Interviewer: The target is a GrlR family regulatory protein from Alcaligenes: MLDGFWTVSFSATTDMGAGVIAIQGGKATGGDSSFTYIGTITEDESGNFAGELKVDRHNNLLPAVIPGMDNYTLAISGRVSGASFEATGRVKGNESIQMTIKGKKVA

The starting nanobody, numbered sequentially, is: QVQLVESGGGSVQAGGSLRLSCAASGRIDSNYFMAWFRQAPGKERENVAVIFWASGFTYYAESVKGRFTISRDNAKNTVYLQMNSLKPEDTAVYYCAAIELKPRRTPDKLVPIYWGQGTQVTVSS

Here is the predicted structure of the unmutated complex.
């Protein structure tokens, strides 16, 4: 079940990093030291999920994971099993740019 | 290494207020999120609020939005949770947590989480 508070790790060809995300009732809110993640995620009965996250910079402490991109939307798809999930994010408007996302539930 | 000590818990009647404090010993810098979690008897621990230490950006669980406020005092190395309009369902042990996001391009298998020992909040009807 996706509802919960998660630590996430993400990697793209150009960079990797970590953040947190809270998911409740299909709403996702999170971030890292320099970016916010806000969006919607829908989980089916088998633990597959899909949705969109808007990624926006809120300060200049960290470089962008995707060079030159401070604001973008990720199309997310993945699967949750127990206290873990794995997902792929693809940048809308430039879908050759993608990242792998892994989550571990904190609570 | 970060050590966290919560204080300010206690008993109040519904509609009342409490302010929790979480004093950190050890370095808190721009790579930290500070958070409050709570655990009611027989329930799983749940996130209540988060603050990004450097930016001051905040997040709240829907169940407490508009009633609870997380804040920080950098000079005192302390995070607060102001809890207003308390309800019996807010009864829980409240835990402070520090979440350390390692620098970019570091292998990501380490997201250390440091927990306080908790402080009890009891809201009677």
């Amino acid at each position: 079940m996706l509802d919960g508070f998660w630590t996430v790790s993400f990697s793209a060809t150009t960079d990797m990093g970590a953040g947190v995300i809270a998911i409740q009732g299909g709403k996702a809110t999170g971030g890292d030291s320099s970016f916010t993640y806000i969006g919607t995620i829908t989980e089916d009965e088998s633990g597959n999920f899909a949705g969109e996250l808007k990624v926006d910079r809120h300060n200049n402490l960290l470089p962008a994971v995707i060079p030159g991109m401070d604001n973008y939307t990720l199309a997310i798809s993945g699967r949750v099993s127990g206290a873990s999930f794995e997902a792929t994010g693809r940048v809308k408007g430039n879908e050759s740019i993608q990242m792998t996302i892994k989550g571990k539930k904190v609570a | 290494q970060v050590q966290l000590v919560e204080s300010g818990g206690g008993s109040v009647q519904a509609g009342g207020s409490l302010r929790l404090s979480c004093a950190a010993s050890g370095r808190i810098d721009s790579n930290y999120f500070m958070a409050w979690f709570r655990q009611a008897p027989g329930k799983e621990r749940e996130n209540v609020a988060v603050i990004f230490w450097a930016s001051g950006f905040t997040y709240y669980a829907e169940s407490v939005k508009g009633r609870f406020t997380i804040s920080r005092d950098n000079a005192k190395n302390t995070v607060y949770l102001q809890m207003n309009s308390l309800k019996p369902e807010d009864t829980a042990v409240y835990y402070c947590a520090a979440i350390e996001l390692k620098p970019r391009r570091t292998p990501d298998k380490l997201v250390p989480i440091y927990w306080g020992q908790g402080t009890q909040v009891t809201v009677s009807s």

Designer: All structures and binding effects here are computational predictions, with no experimental measurements behind them.

Interviewer: Take S30G, N31P, D108P and V111Y. Binder S30 hydrogen-bonds through backbone to target S33, which N31 grazes; D108 bonds to target S9, and V111 rests on target T7.

Designer: Predicted binding is sharply reduced, and no reliable pose emerges. Prolines may distort the loops, or tyrosine may crowd T7, but the causes cannot be separated.

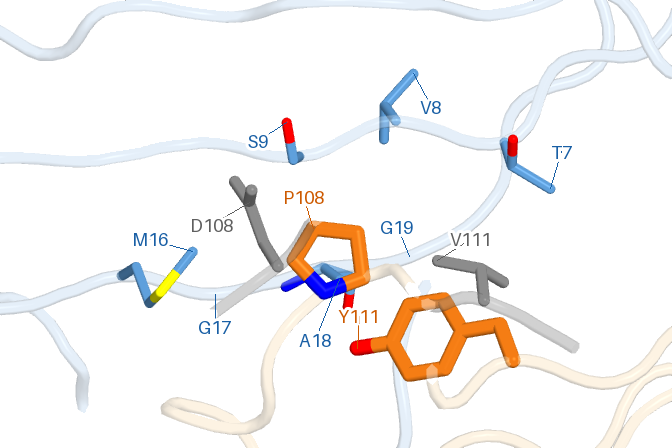
V111Y and D108P near target T7, S9 and A18, with old side chains gray, new ones orange and target residues blue. Throughout, dashed lines are the polar contacts of just the one model drawn; some don't hold up in repeat predictions, and the text doesn't count them.

Interviewer: What about D108N and V111I, at those same contacts with target S9 and T7?

Designer: Predicted binding is essentially unchanged, so the start remains the incumbent. Isoleucine keeps the T7 contact, while asparagine shifts to target A18 and the G17 backbone. The charge at 108 looks dispensable here.

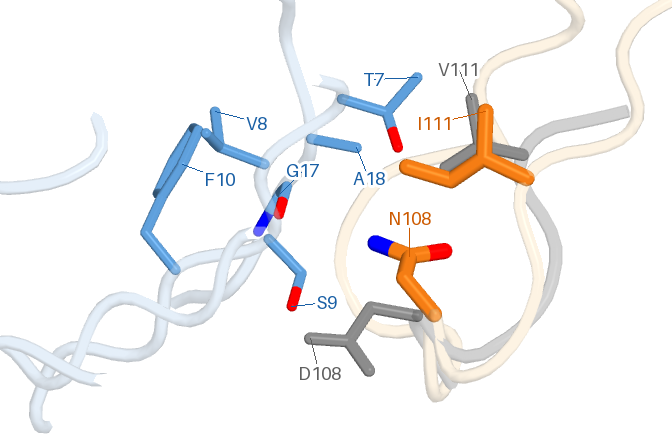
V111I and D108N near target T7, G17 and A18.

Interviewer: Consider S30T with L101F, R104Y and R105M in CDR3. S30 bonds to target S33, L101 covers target A18, G19 and D32, both arginines salt-bridge target D15, and R104 also pairs with D32.

Designer: This is expected to be a far weaker binder, without a dependable pose. Removing both positive charges beside an acidic patch is a plausible cause.

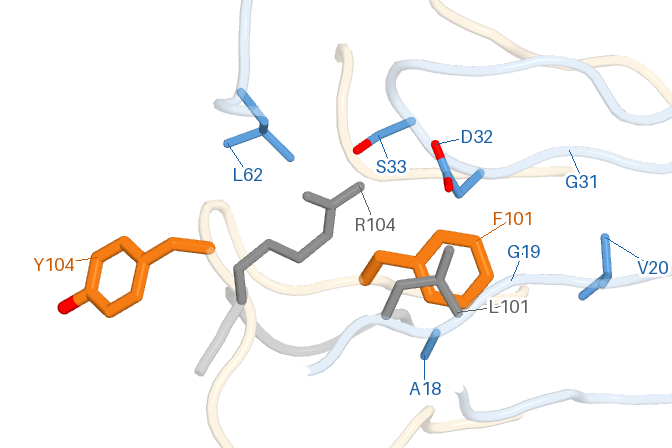
R104Y and L101F near target A18, G19 and D32.

Interviewer: And S55L with T106H? Binder S55 skims target H58 and N59; T106 skims target M16.

Designer: The prediction hardly moves, and the incumbent stays. Leucine settles against H58 and framework E62 reaches target Q24, while histidine remains peripheral. These added contacts bring no evident benefit.

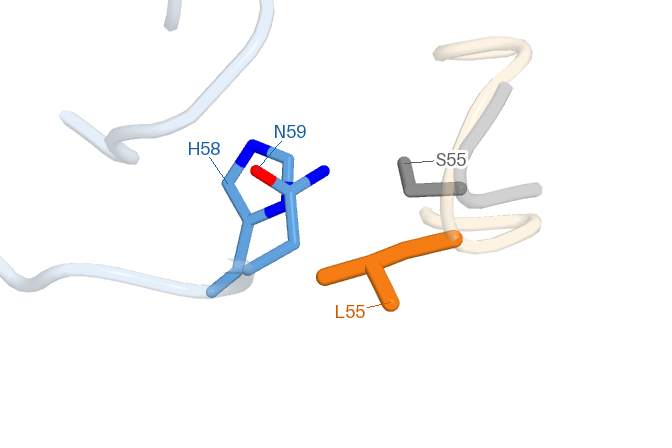
S55L beside target H58 and N59.

Interviewer: Next come F33H, S55Q, F57N and R105H. Binder F33 covers target V20, G31 and D32, S55 skims H58, F57 lies on T36, and R105 pairs with D15.

Designer: They are predicted to destabilize the complex severely, leaving its arrangement uncertain. Making both phenylalanines polar probably sacrifices hydrophobic packing, though the lost salt bridge could contribute.

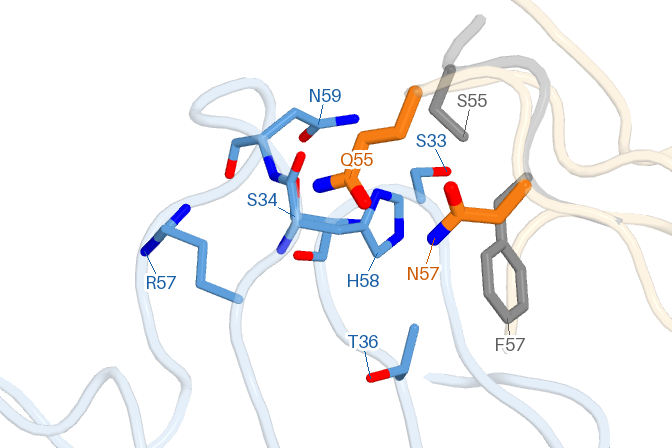
S55Q and F57N, overlaid on the earlier pose, near target T36 and H58.

Interviewer: How about S30A, G56D, L101V and P107K? S30 bonds to target S33 and L101 covers target A18, G19 and D32; G56 and P107 have no consistent partner.

Designer: Predicted binding is improved, making this the incumbent. Valine retains G19 and D32, alanine only brushes S33, and the new charges find no partner. Binder R104 also loses its bond to target P63, so the contacts do not explain the gain.

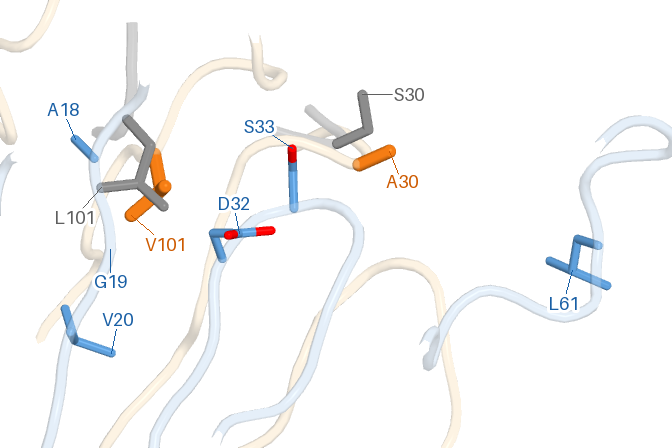
L101V and S30A near target G19, D32 and S33.

Interviewer: From there, take F52T, I99Y, T106H and V111N. Binder F52 meets target G31 and H58, I99 meets F5, T106 skims M16, and V111 rests on T7.

Designer: Predicted binding falls steeply, with no trustworthy pose. T106H was tolerated earlier, which points toward the polar replacements of hydrophobic contacts.

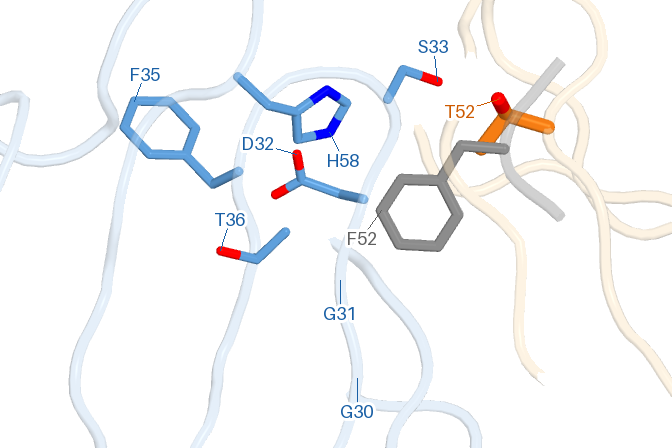
F52T near target G31 and H58.

Interviewer: What of A54E, Y59R and V101P? Binder A54 grazes target N59 and L61, Y59 lies on A22 and T29, and V101 on G19 and D32.

Designer: A much weaker binder is expected, and its placement is unresolved. Arginine may suit that uncharged patch poorly, or proline may bend CDR3 unfavorably.

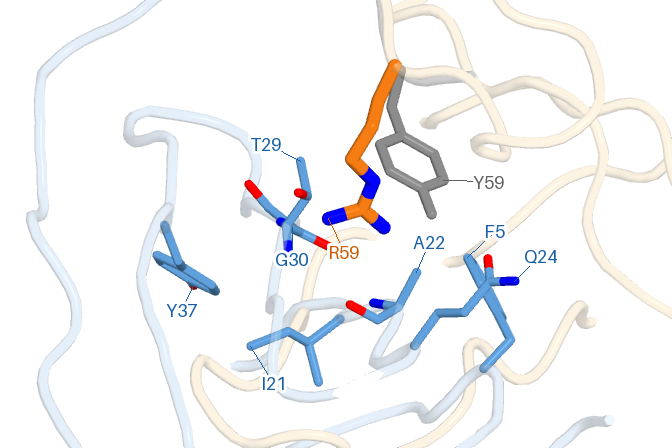
Y59R, overlaid on the earlier pose, near target A22 and T29.

Interviewer: Suppose CDR2 gets F52I and F57L. F52 touches target G31 and H58, and F57 spans target T29, T36 and I38.

Designer: Predicted binding is reduced. Both replacements lean on H58 and give up the other contacts. Greasiness alone seems insufficient; flat rings probably cover these strands better.

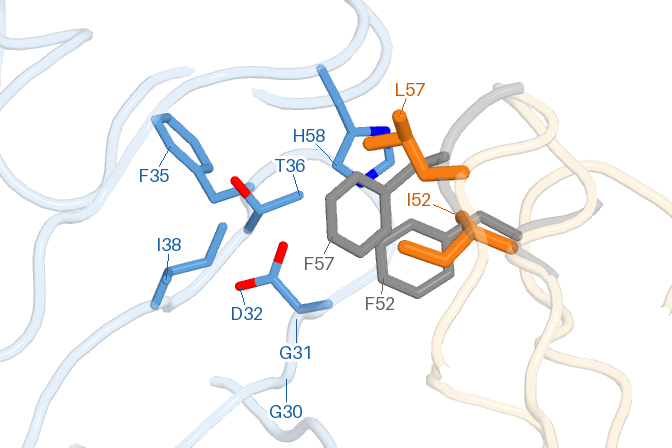
F52I and F57L near target G31, T36, I38 and H58.

Interviewer: Then I99F, R105L and T106E? Binder I99 touches target F5, R105 salt-bridges D15 and bonds to the T14 and M16 backbones, and T106 skims M16.

Designer: The variant is predicted to destabilize the complex. Phenylalanine extends to target T7, V20 and V106, but leucine trades the arginine's polar bonds for contact with A18. That loss may outweigh the extra packing, and glutamate adds negative charge near an acidic region.

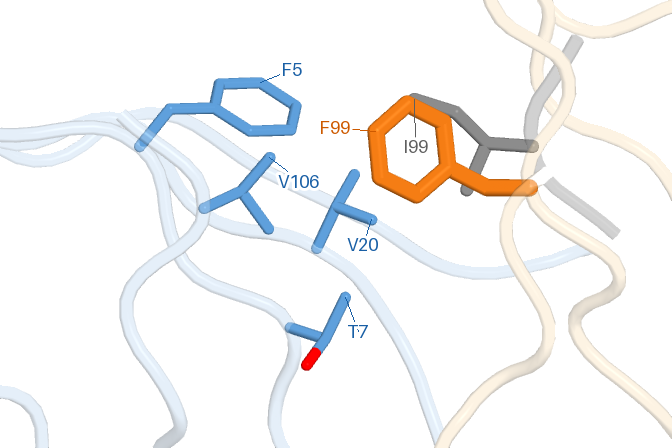
I99F among target F5, T7, V20 and V106.

Interviewer: And S55T with V111G, where the old residues graze target H58 and rest on target T7, respectively?

Designer: Predicted binding is greatly reduced. Threonine touches H58, but glycine loses T7, although binder L110 moves onto it. Since position 55 tolerated leucine, the likelier culprit is glycine, which removes packing and may loosen the loop.

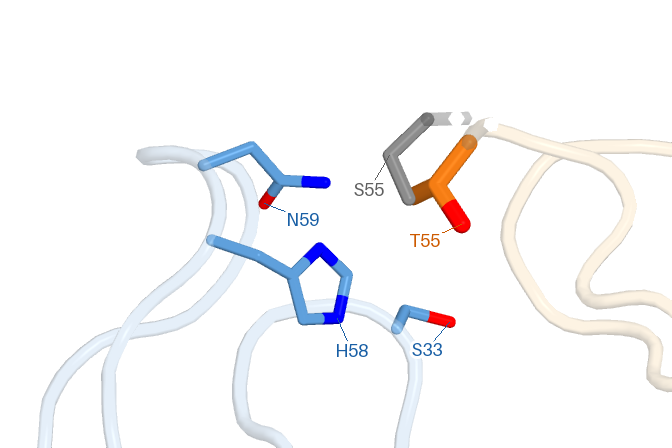
S55T near target H58 and N59.

Interviewer: Now K102G, P103K and V111P. Binder K102 and P103 only brush target S33, while V111 sits on target T7.

Designer: A stronger binder is expected, and it becomes the incumbent. Proline covers target T7, A18 and G19, and the new lysine salt-bridges target D15. Binder G102 and R104 form backbone-to-backbone bonds with target A18 and M16. Glycine may let CDR3 align with that strand while proline steadies it, though no change is isolated.

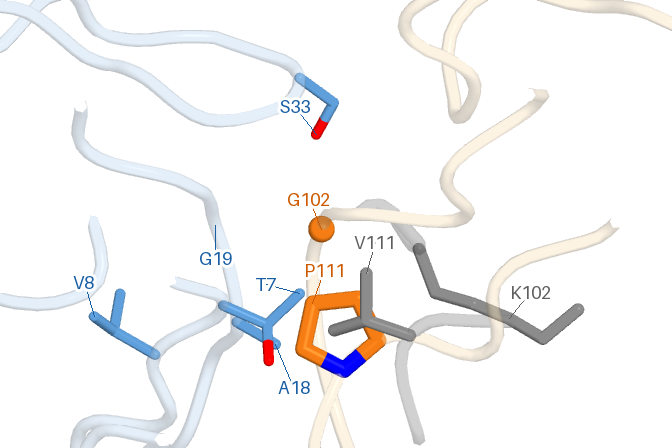
V111P and K102G near target T7, A18 and G19.

Interviewer: What follows from F57Y, K103R, R105V and L110I? Binder F57 spans target T29, T36 and I38, K103 pairs with D15, R105 now just grazes M16, and L110 touches T7, V8 and K104.

Designer: Predicted binding drops heavily. Tyrosine bonds to the target G30 backbone but leaves T29 and I38, arginine misses D15, and isoleucine keeps only target K104. Valine stays peripheral. The combined losses probably matter more than the new bond.

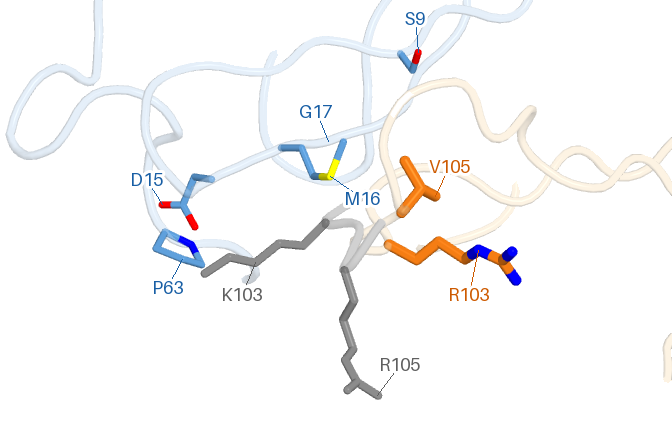
K103R and R105V near target D15, M16 and G17.

Interviewer: Consider K109E and L110F. Binder K109 grazes target S9 and A18, and L110 touches target T7, V8 and K104.

Designer: These are predicted to stabilize the complex, and both are carried forward. Phenylalanine spreads over target T7 through S9 and K102 through K104, while binder E109 and D108 make backbone hydrogen bonds to S9. A broad ring plausibly suits these neighboring strands, and glutamate may complement the target's lysines.

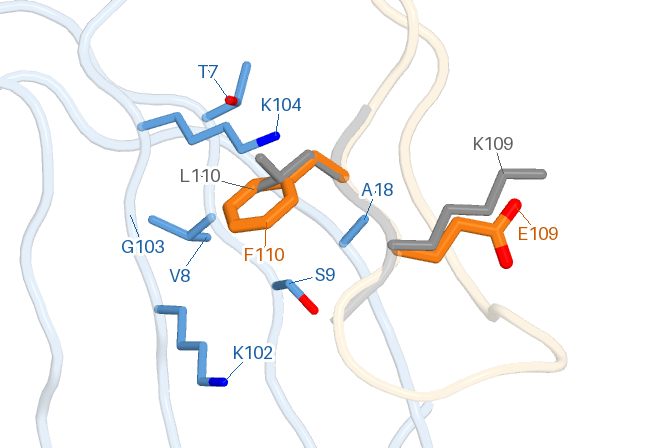
L110F and K109E near target T7, S9, K102 and K104.

Interviewer: How do F33Y, F52W, K103P and I113V fare? Binder F33 covers target V20, G31 and D32; F52 meets G31, T36 and H58; K103 now only skims the D15 region; I113 touches T7 and V106.

Designer: The variant is expected to bind more weakly. Tyrosine adds a bond to D32, but tryptophan leaves G31 and T36, and valine makes only faint contact. The backbone bonds from binder G102 and R104 disappear, perhaps because the intervening proline reshapes the loop.

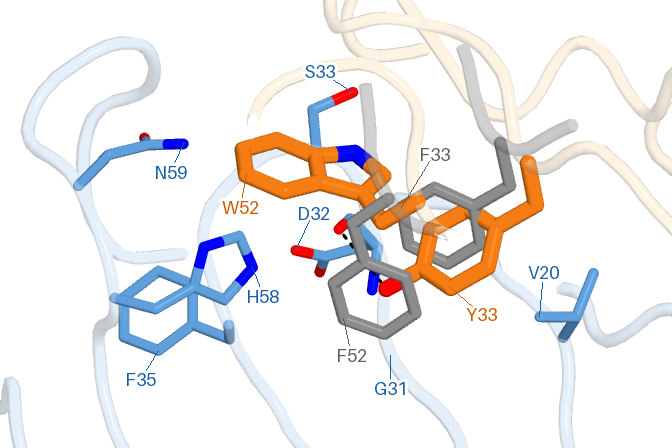
F33Y and F52W near target V20, G31, D32 and H58.

Interviewer: And F33V, A54G, S55G and T106K? Binder F33 covers target V20, G31 and D32, while the others graze target N59, H58 and M16, respectively.

Designer: Predicted binding is about level, so the incumbent stands. Valine keeps only V20, but binder F52 picks up D32 and G54 forms a backbone bond to N59, possibly compensating. Positions 55 and 106 remain marginal.

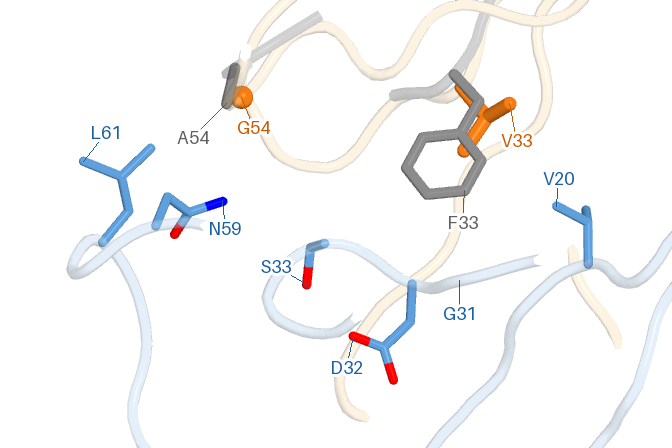
F33V and A54G near target V20, D32 and N59.

Interviewer: Which design is best overall?

Designer: The one carrying S30A, G56D, L101V, K102G, P103K, P107K, K109E, L110F and V111P, predicted to bind far better than the start, with a confidently modelled interface: QVQLVESGGGSVQAGGSLRLSCAASGRIDANYFMAWFRQAPGKERENVAVIFWASDFTYYAESVKGRFTISRDNAKNTVYLQMNSLKPEDTAVYYCAAIEVGKRRTKDEFPPIYWGQGTQVTVSS

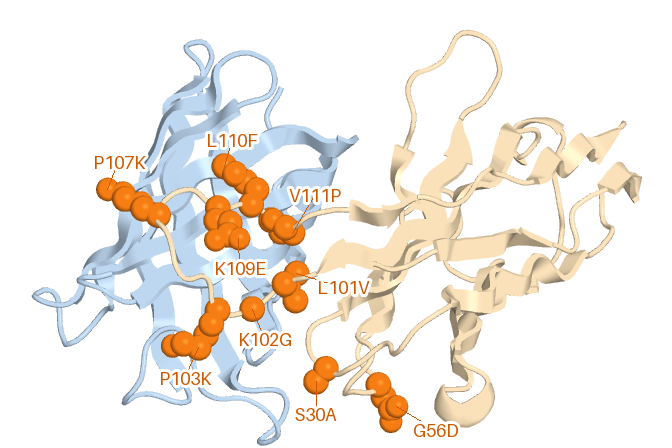
The final complex, with target pale blue, binder pale orange and changed side chains as orange spheres.

Interviewer: What does this target want from a binder?

Designer: The predictions favor hydrophobic cover across its strands. Binder F37, V50, I99, I113 and W115 cover the patch around target F5 and V106. Phenylalanines at 52 and 57, with Y59, suit the surface around target T29, G31 and T36, while position 33 tolerates valine alongside other changes.

In CDR3, they favor glycine at 102, backbone pairing with target M16 and A18, phenylalanine at 110, and a compact nonpolar residue such as proline at 111. Acidic residues at 108 and 109 fit beside target S9 and K102. Positions 55 and 106 appear permissive.

They disfavor replacing the CDR2 aromatics or putting glycine, asparagine or tyrosine at 111. Every variant replacing R105 also fares worse, even after its salt bridge is gone. Because changes always come in groups, these single-position preferences remain inferences.